Researcher: The target is a macro domain-containing protein from Clostridium, with this sequence: MELIEKKMNLFEVDDKYYLAHCISADCTTDSRSMGRGIVVEFNKRFDMKNKIREFYGKTTVKIGDVALIGRVFNLITKGKYYGKPTYLSFSIMLEELKSQVVENNIKYLAIPKIGCGLDRLSWGRVREMIKETFQDVDIKILVCSL

The starting design is an 86-residue minibinder: NRIVREAMDDVRDIHANFAEYSDKSLIRMHQQLIKILGDPKVVKHFTRDELKEIHSKTKELIKMVKHPEVKALAIEFKDVALEKIN

Modelled complex:
């Protein structure tokens, strides 16, 4: 695997890149969910809250789920929009993401500094967790920040 | 000790939020926590009070969890914590 960090707009990457962002399990049931951070932009550009609702139907959204919709991975890292993951729960979500990346033969993934900001995990720790999880995967991971 | 602090955070988070986790996540989280308490290099850094908290909270979790594999791993984790209380 290759991980590259760049100062650039995530939404301006080449369309070959799959995208990812972290959301809460209450994303389909609480009107206040997806109201802050990069998830707002994902919802504006992809109608993501409605797409997630359609994807799950009557199935309950759970922490540790990863929902691929179009080219966007929705990473369920916490129960409530105001909560935060633990490093253990985040690492288990990363293994699910890896499983789906491999299953779908995905070679290009562009992400923000997932798990940071509102989720309050350290980027240094999360970056090393990503490298460890994907070390045996043939993938290019582009980390976009402004 | 960072490993101890994070393990206690996980035990507390699971106890408070287990219904929000997928069963697959709860299974894998308990498997990892069992490995942590089973490592002599790590377990020595837990206080007796921390081990008692693990035992108590996991005992409560077992009463609330319905999934048989999650329950079995929680029982194993509880028993390891009890064994380490000395």
């Amino acid at each position: 695997m290759e991980l590259i960090e760049k100062k650039m707009n995530l939404f301006e990457v080449d369309d070959k890149y799959y995208l990812a962002h972290c959301i809460s399990a209450d994303c389909t049931t609480d009107s206040r969910s997806m109201g802050r951070g990069i998830v707002v932009e994902f919802n504006k550009r992809f109608d993501m809250k409605n797409k997630i609702r359609e994807f799950y139907g009557k199935t309950t959204v759970k922490i540790g789920d990863v929902a691929l919709i179009g080219r966007v991975f929705n990473l369920i890292t916490k129960g409530k929009y105001y909560g935060k993951p633990t490093y253990l729960s985040f690492s288990i979500m990363l293994e699910e993401l890896k499983s789906q990346v491999v299953e779908n033969n995905i070679k290009y993934l562009a992400i923000p500094k997932i798990g940071c900001g509102l989720d309050r995990l350290s980027w240094g720790r999360v970056r090393e967790m990503i490298k460890e999880t994907f070390q045996d995967v043939d993938i290019k991971i582009l980390v976009c920040s402004l | 000790n960072r490993i101890v602090r994070e393990a206690m955070d996980d035990v507390r988070d699971i106890h408070a939020n287990f219904a929000e986790y997928s069963d697959k996540s709860l299974i894998r989280m308990h498997q990892q926590l069992i490995k942590i308490l089973g490592d002599p290099k790590v377990v020595k850094h837990f206080t007796r009070d921390e081990l008692k908290e693990i035992h108590s909270k996991t005992k409560e979790l077992i009463k609330m969890v319905k999934h048989p594999e999650v329950k079995a791993l929680a029982i194993e984790f509880k028993d390891v914590a009890l064994e380490k209380i000395n």

Modeller: Every structure and effect here comes from a computed prediction of the interface, not from measurement.

Researcher: The first mutant is M29F. In the binder's second helix, M29 rests against the target's L88, S89 and I92. How does phenylalanine fare?

Modeller: It ranks far lower than the start, which remains the incumbent. F29 reaches the same residues, but the binder's D13, E20 and Y21 lose their packing against the target's T86, I63 and S89, respectively. The rigid ring probably shifts the binder where flexible methionine could adapt.

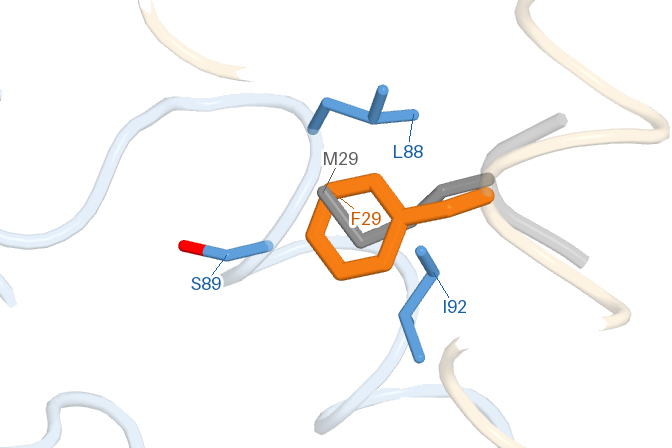
M29F beside target L88, S89 and I92, with the old side chain gray, the new one orange and target residues blue. These views use one predicted model apiece and draw its polar contacts as dashes; only those that persist from model to model count as bonds in the text.

Researcher: What about D10H? In the first helix, D10 hydrogen-bonds to target T86 and lies against both it and L88.

Modeller: This is predicted to impair binding severely. H10 touches L88 and hydrogen-bonds to its backbone, but leaves T86, as does binder D13. Other contacts rearrange, with binder R28 gaining a salt bridge to target E96. The ring may be too bulky for this spot.

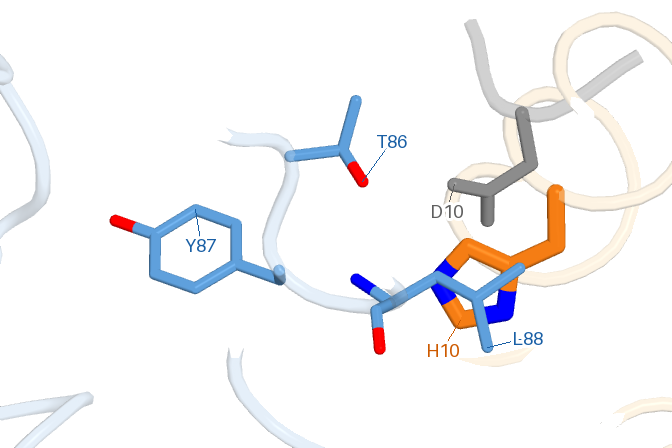
D10H with target T86, Y87 and L88.

Researcher: Binder A19, in the first helix, hydrogen-bonds through its backbone to target K62. What does A19V do?

Modeller: The ranking is about the same, so the incumbent stays. Valine keeps that bond, which presumably depends little on the side chain.

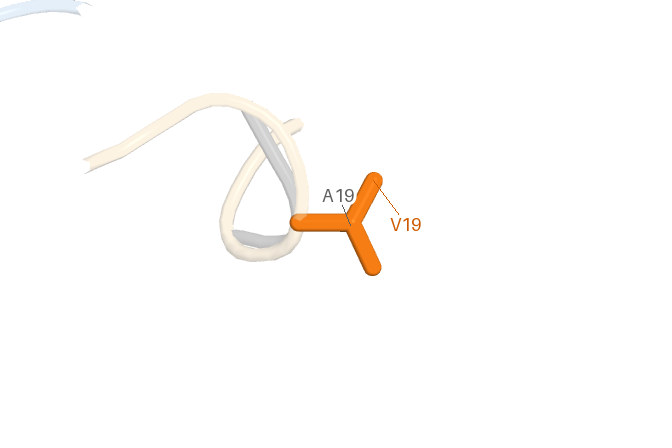
A19V, with no target residue close enough to draw.

Researcher: And Y21Q? Y21 sits in the loop after the binder's first helix, against target I63 and S89.

Modeller: It ranks about level with the incumbent and is not kept. Q21 only grazes target K62 and I63. Binder S22 and S25 lose their hydrogen bonds to I63, and binder K24 its salt bridge to target E96. Meanwhile, binder N17 gains a hydrogen bond to target K80, and binder E20 meets target A25. These gains may offset the losses.

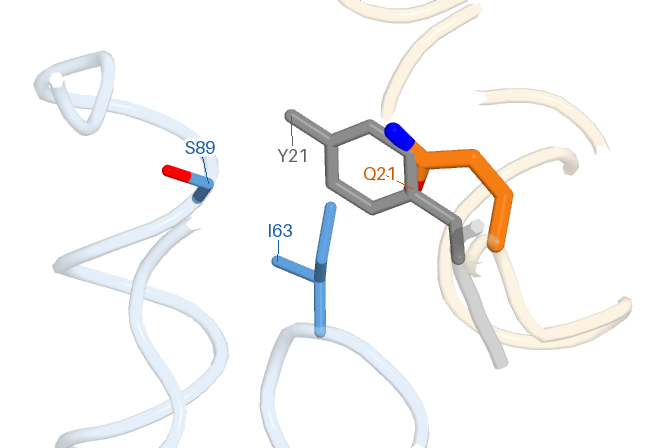
Y21Q with target I63 and S89.

Researcher: D10I replaces the aspartate that touches target T86 and L88 with a hydrophobic residue. What happens?

Modeller: The mutant ranks far lower. It cannot be placed reliably on the target, so there are no contacts to interpret. As with histidine, crowding is a plausible cause, since isoleucine branches right beside the backbone.

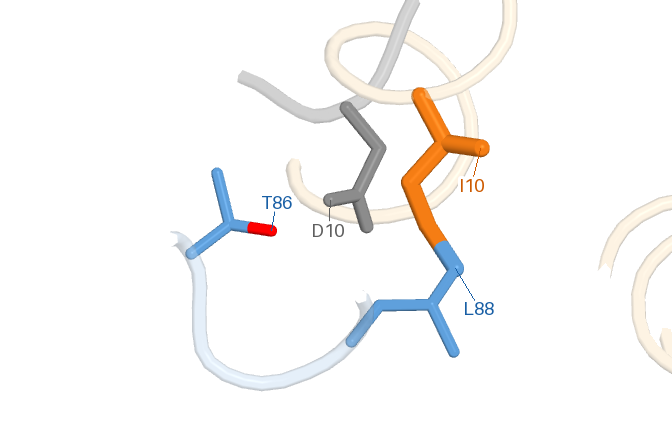
D10I with target T86 and L88.

Researcher: How about M29V, where methionine spans target L88, S89 and I92?

Modeller: Predicted binding is greatly impaired. V29 reaches only L88. Binder R28 gains a hydrogen bond to target S91, but binder S22 and K24 lose their links to target I63 and E96. With valine apparently too short and phenylalanine too bulky, the site seems to need a long, flexible chain.

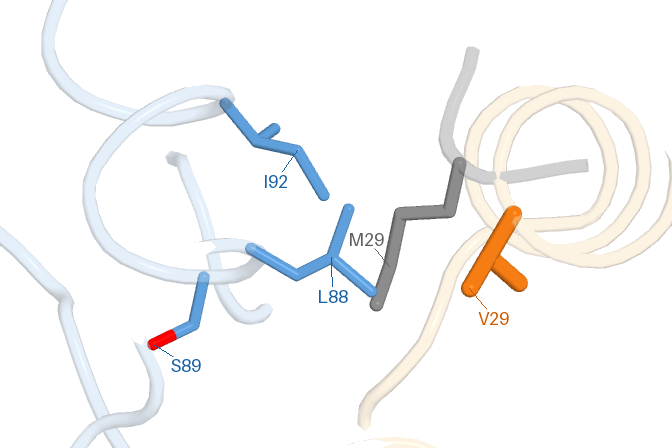
M29V with target L88, S89 and I92.

Researcher: A turn further along the second helix, L33 leans on target L88. What comes of L33N?

Modeller: It ranks well below the incumbent, a large drop. N33 hardly reaches L88, and binder M29 loses target S89, although binder S22 picks up target K62. A small polar amide is probably a poor substitute for a snug hydrophobic contact between leucines.

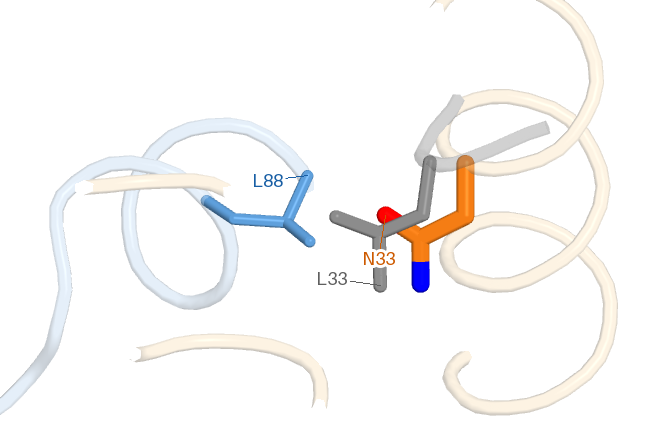
L33N with target L88.

Researcher: In the same helix, R28 lies against target I92. What is the effect of R28K?

Modeller: It is predicted to improve binding, and this mutant becomes the incumbent. K28 also lies against I92, so the contacts don't explain the gain. Perhaps lysine's smaller tip fits more easily while preserving the positive charge and long hydrocarbon stem.

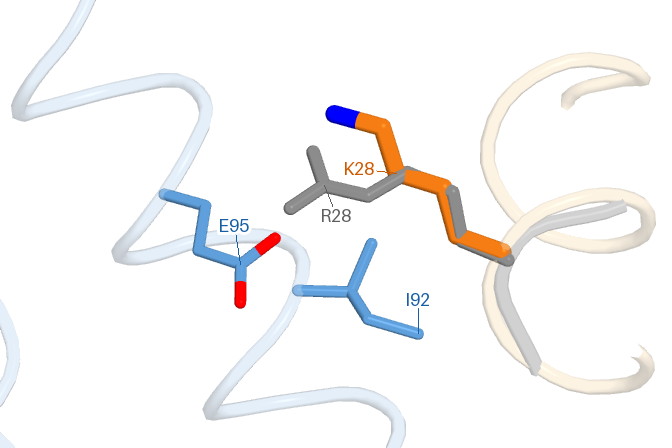
R28K with target I92 and E95.

Researcher: With K28 in place, D10 still hydrogen-bonds to target T86 and touches L88. How does D10A compare?

Modeller: It ranks higher, so the incumbent now carries R28K and D10A. Alanine gives up the hydrogen bond and keeps the L88 contact. Taken with histidine and isoleucine, this suggests a tight space, where a methyl group fits and avoids the cost of partly burying a charge beside leucine.

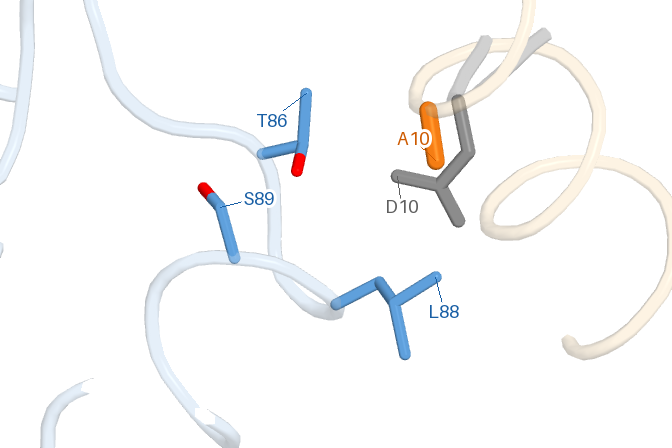
D10A with target T86, L88 and S89.

Researcher: Nearby in the first helix, D13 also touches target T86. What about D13I?

Modeller: That mutation is expected to impair binding sharply. I13 still meets T86, while binder Y21 loses target S89. So small a change in contacts hardly explains the drop, though the position may prefer a compact polar or acidic group.

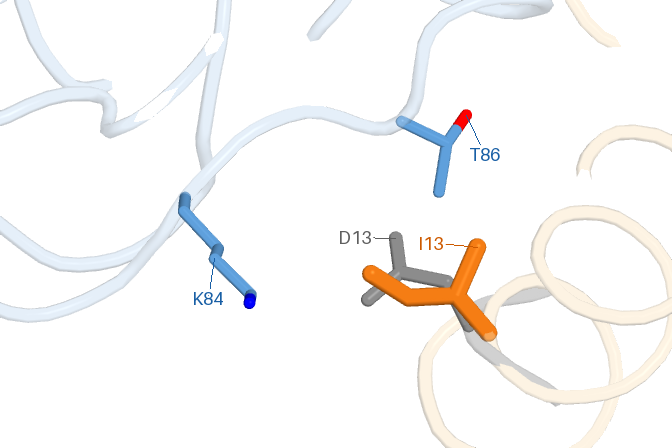
D13I with target K84 and T86.

Researcher: A19R puts a long, charged side chain on the residue whose backbone bonds to target K62. Does the ranking move?

Modeller: Not appreciably, and the incumbent stands. R19 keeps the backbone bond, although binder E20 loses a salt bridge it makes to target K80 in the incumbent. As with valine, the side chain at 19 seems to matter little.

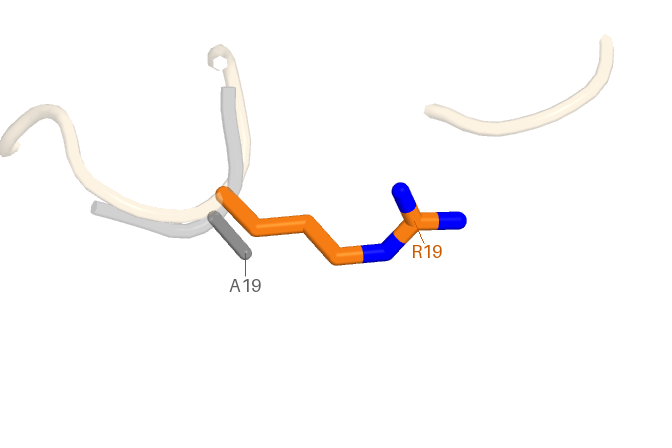
A19R, with no target residue near enough to show.

Researcher: What happens with K28V, at the second-helix lysine that rests on target I92?

Modeller: The mutant ranks far lower. Valine touches I92 too, so that contact alone is evidently not enough. The loss of positive charge near the target's acidic E96 could contribute, as could valine's shorter reach and weaker tendency to form helices.

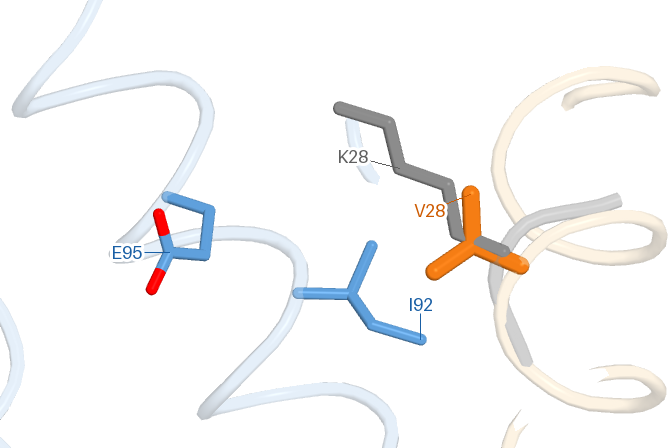
K28V with target I92 and E95.

Researcher: In the first helix, E6 touches target Y87 and forms a salt bridge with target R125. How does E6M do?

Modeller: Predicted binding is essentially unchanged, and E6 stays. Methionine loses the salt bridge but contacts both Y87 and neighbouring L88. The extra hydrophobic contact may make up for the missing charge pair.

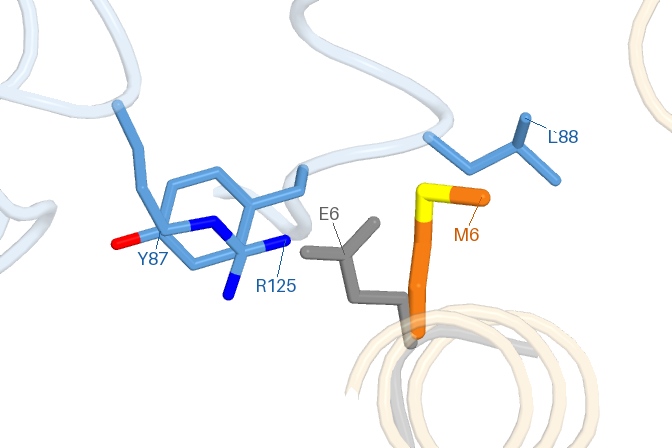
E6M with target Y87, L88 and R125.

Researcher: And E20D? At the end of the first helix, E20 shares a backbone-to-backbone hydrogen bond with target I63, sits against I63 and G79, and pairs with K80's charge.

Modeller: It ranks alongside the incumbent without replacing it. Aspartate keeps all those interactions, so the shorter acid apparently reaches far enough.

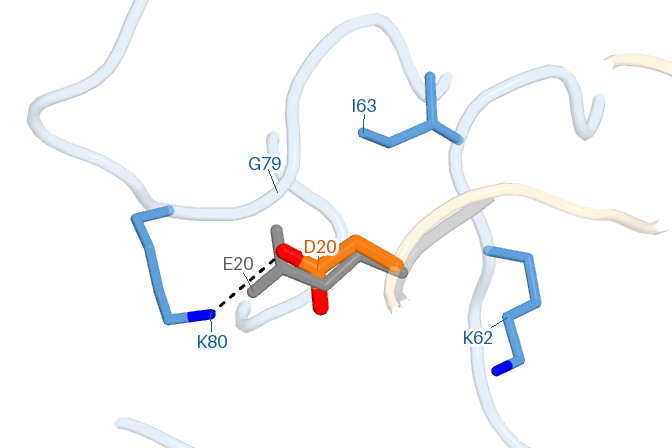
E20D with target K62, I63, G79 and K80.

Researcher: L33W enlarges the second-helix leucine that meets target L88. What is the outcome?

Modeller: Tryptophan is predicted to impair binding heavily. It still contacts L88, but binder Q32 no longer does, and binder Y21 loses target S89. The large ring likely pushes the surfaces out of register. Together with asparagine, it suggests that both size and hydrophobicity matter here.

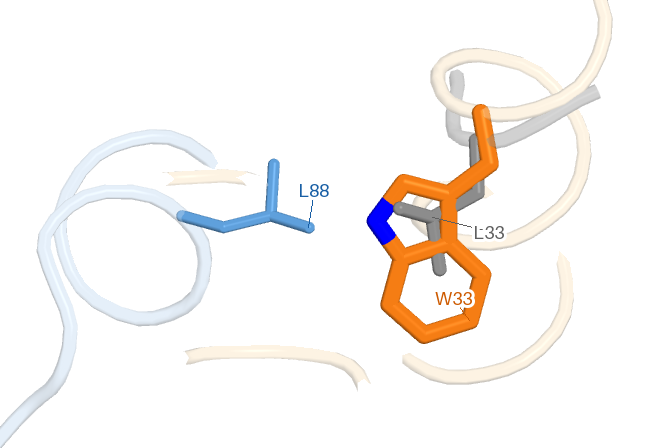
L33W with target L88.

Researcher: What about E20S, at the glutamate that engages target I63, G79 and K80?

Modeller: The ranking holds about steady, and the incumbent is retained. Serine keeps the backbone bond and packing with I63, while giving up G79 and the K80 salt bridge. That bridge appears dispensable, in agreement with A19R.

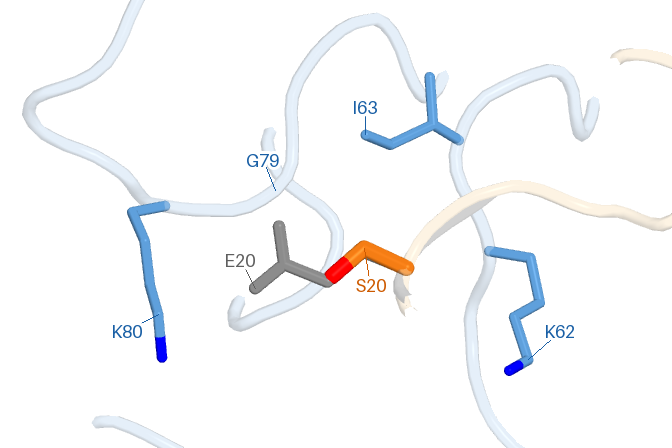
E20S with target K62, I63, G79 and K80.

Researcher: Which design comes out best overall?

Modeller: The one carrying R28K and D10A. It ranks far higher than the start, and its interface is predicted with confidence. Its sequence is: NRIVREAMDAVRDIHANFAEYSDKSLIKMHQQLIKILGDPKVVKHFTRDELKEIHSKTKELIKMVKHPEVKALAIEFKDVALEKIN

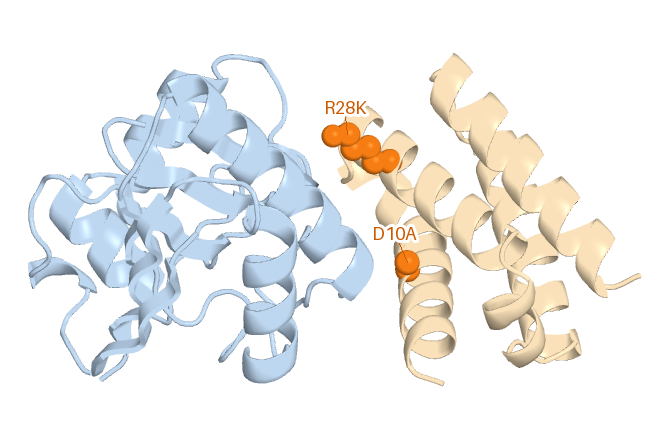
The final complex, with the target pale blue, the binder pale orange and the D10A and R28K side chains as orange spheres.

Researcher: What does this target want from a binder?

Modeller: The predictions favor a closely fitted, largely hydrophobic surface around the target's L88, S89 and I92. On the binder, that means a small alanine at 10, a flexible methionine at 29 and a medium-sized leucine at 33. At 28, beside target I92, lysine ranks best of the residues tried, and at 13, beside target T86, aspartate is much preferred to isoleucine.

Binder residues 19 to 22 meet the target's K62 and I63 largely through backbone hydrogen bonds. The mutations tried at 19, 20 and 21 are tolerated, as is methionine at 6, and the salt bridges to target K80 and R125 look optional.

The predictions disfavor rings at binder positions 10, 29 and 33, side chains branched next to the backbone at 10, 13, 28 and 29, and a small polar residue at 33. Around this part of the target, a hydrophobic side chain appears to help only when its size and shape also fit.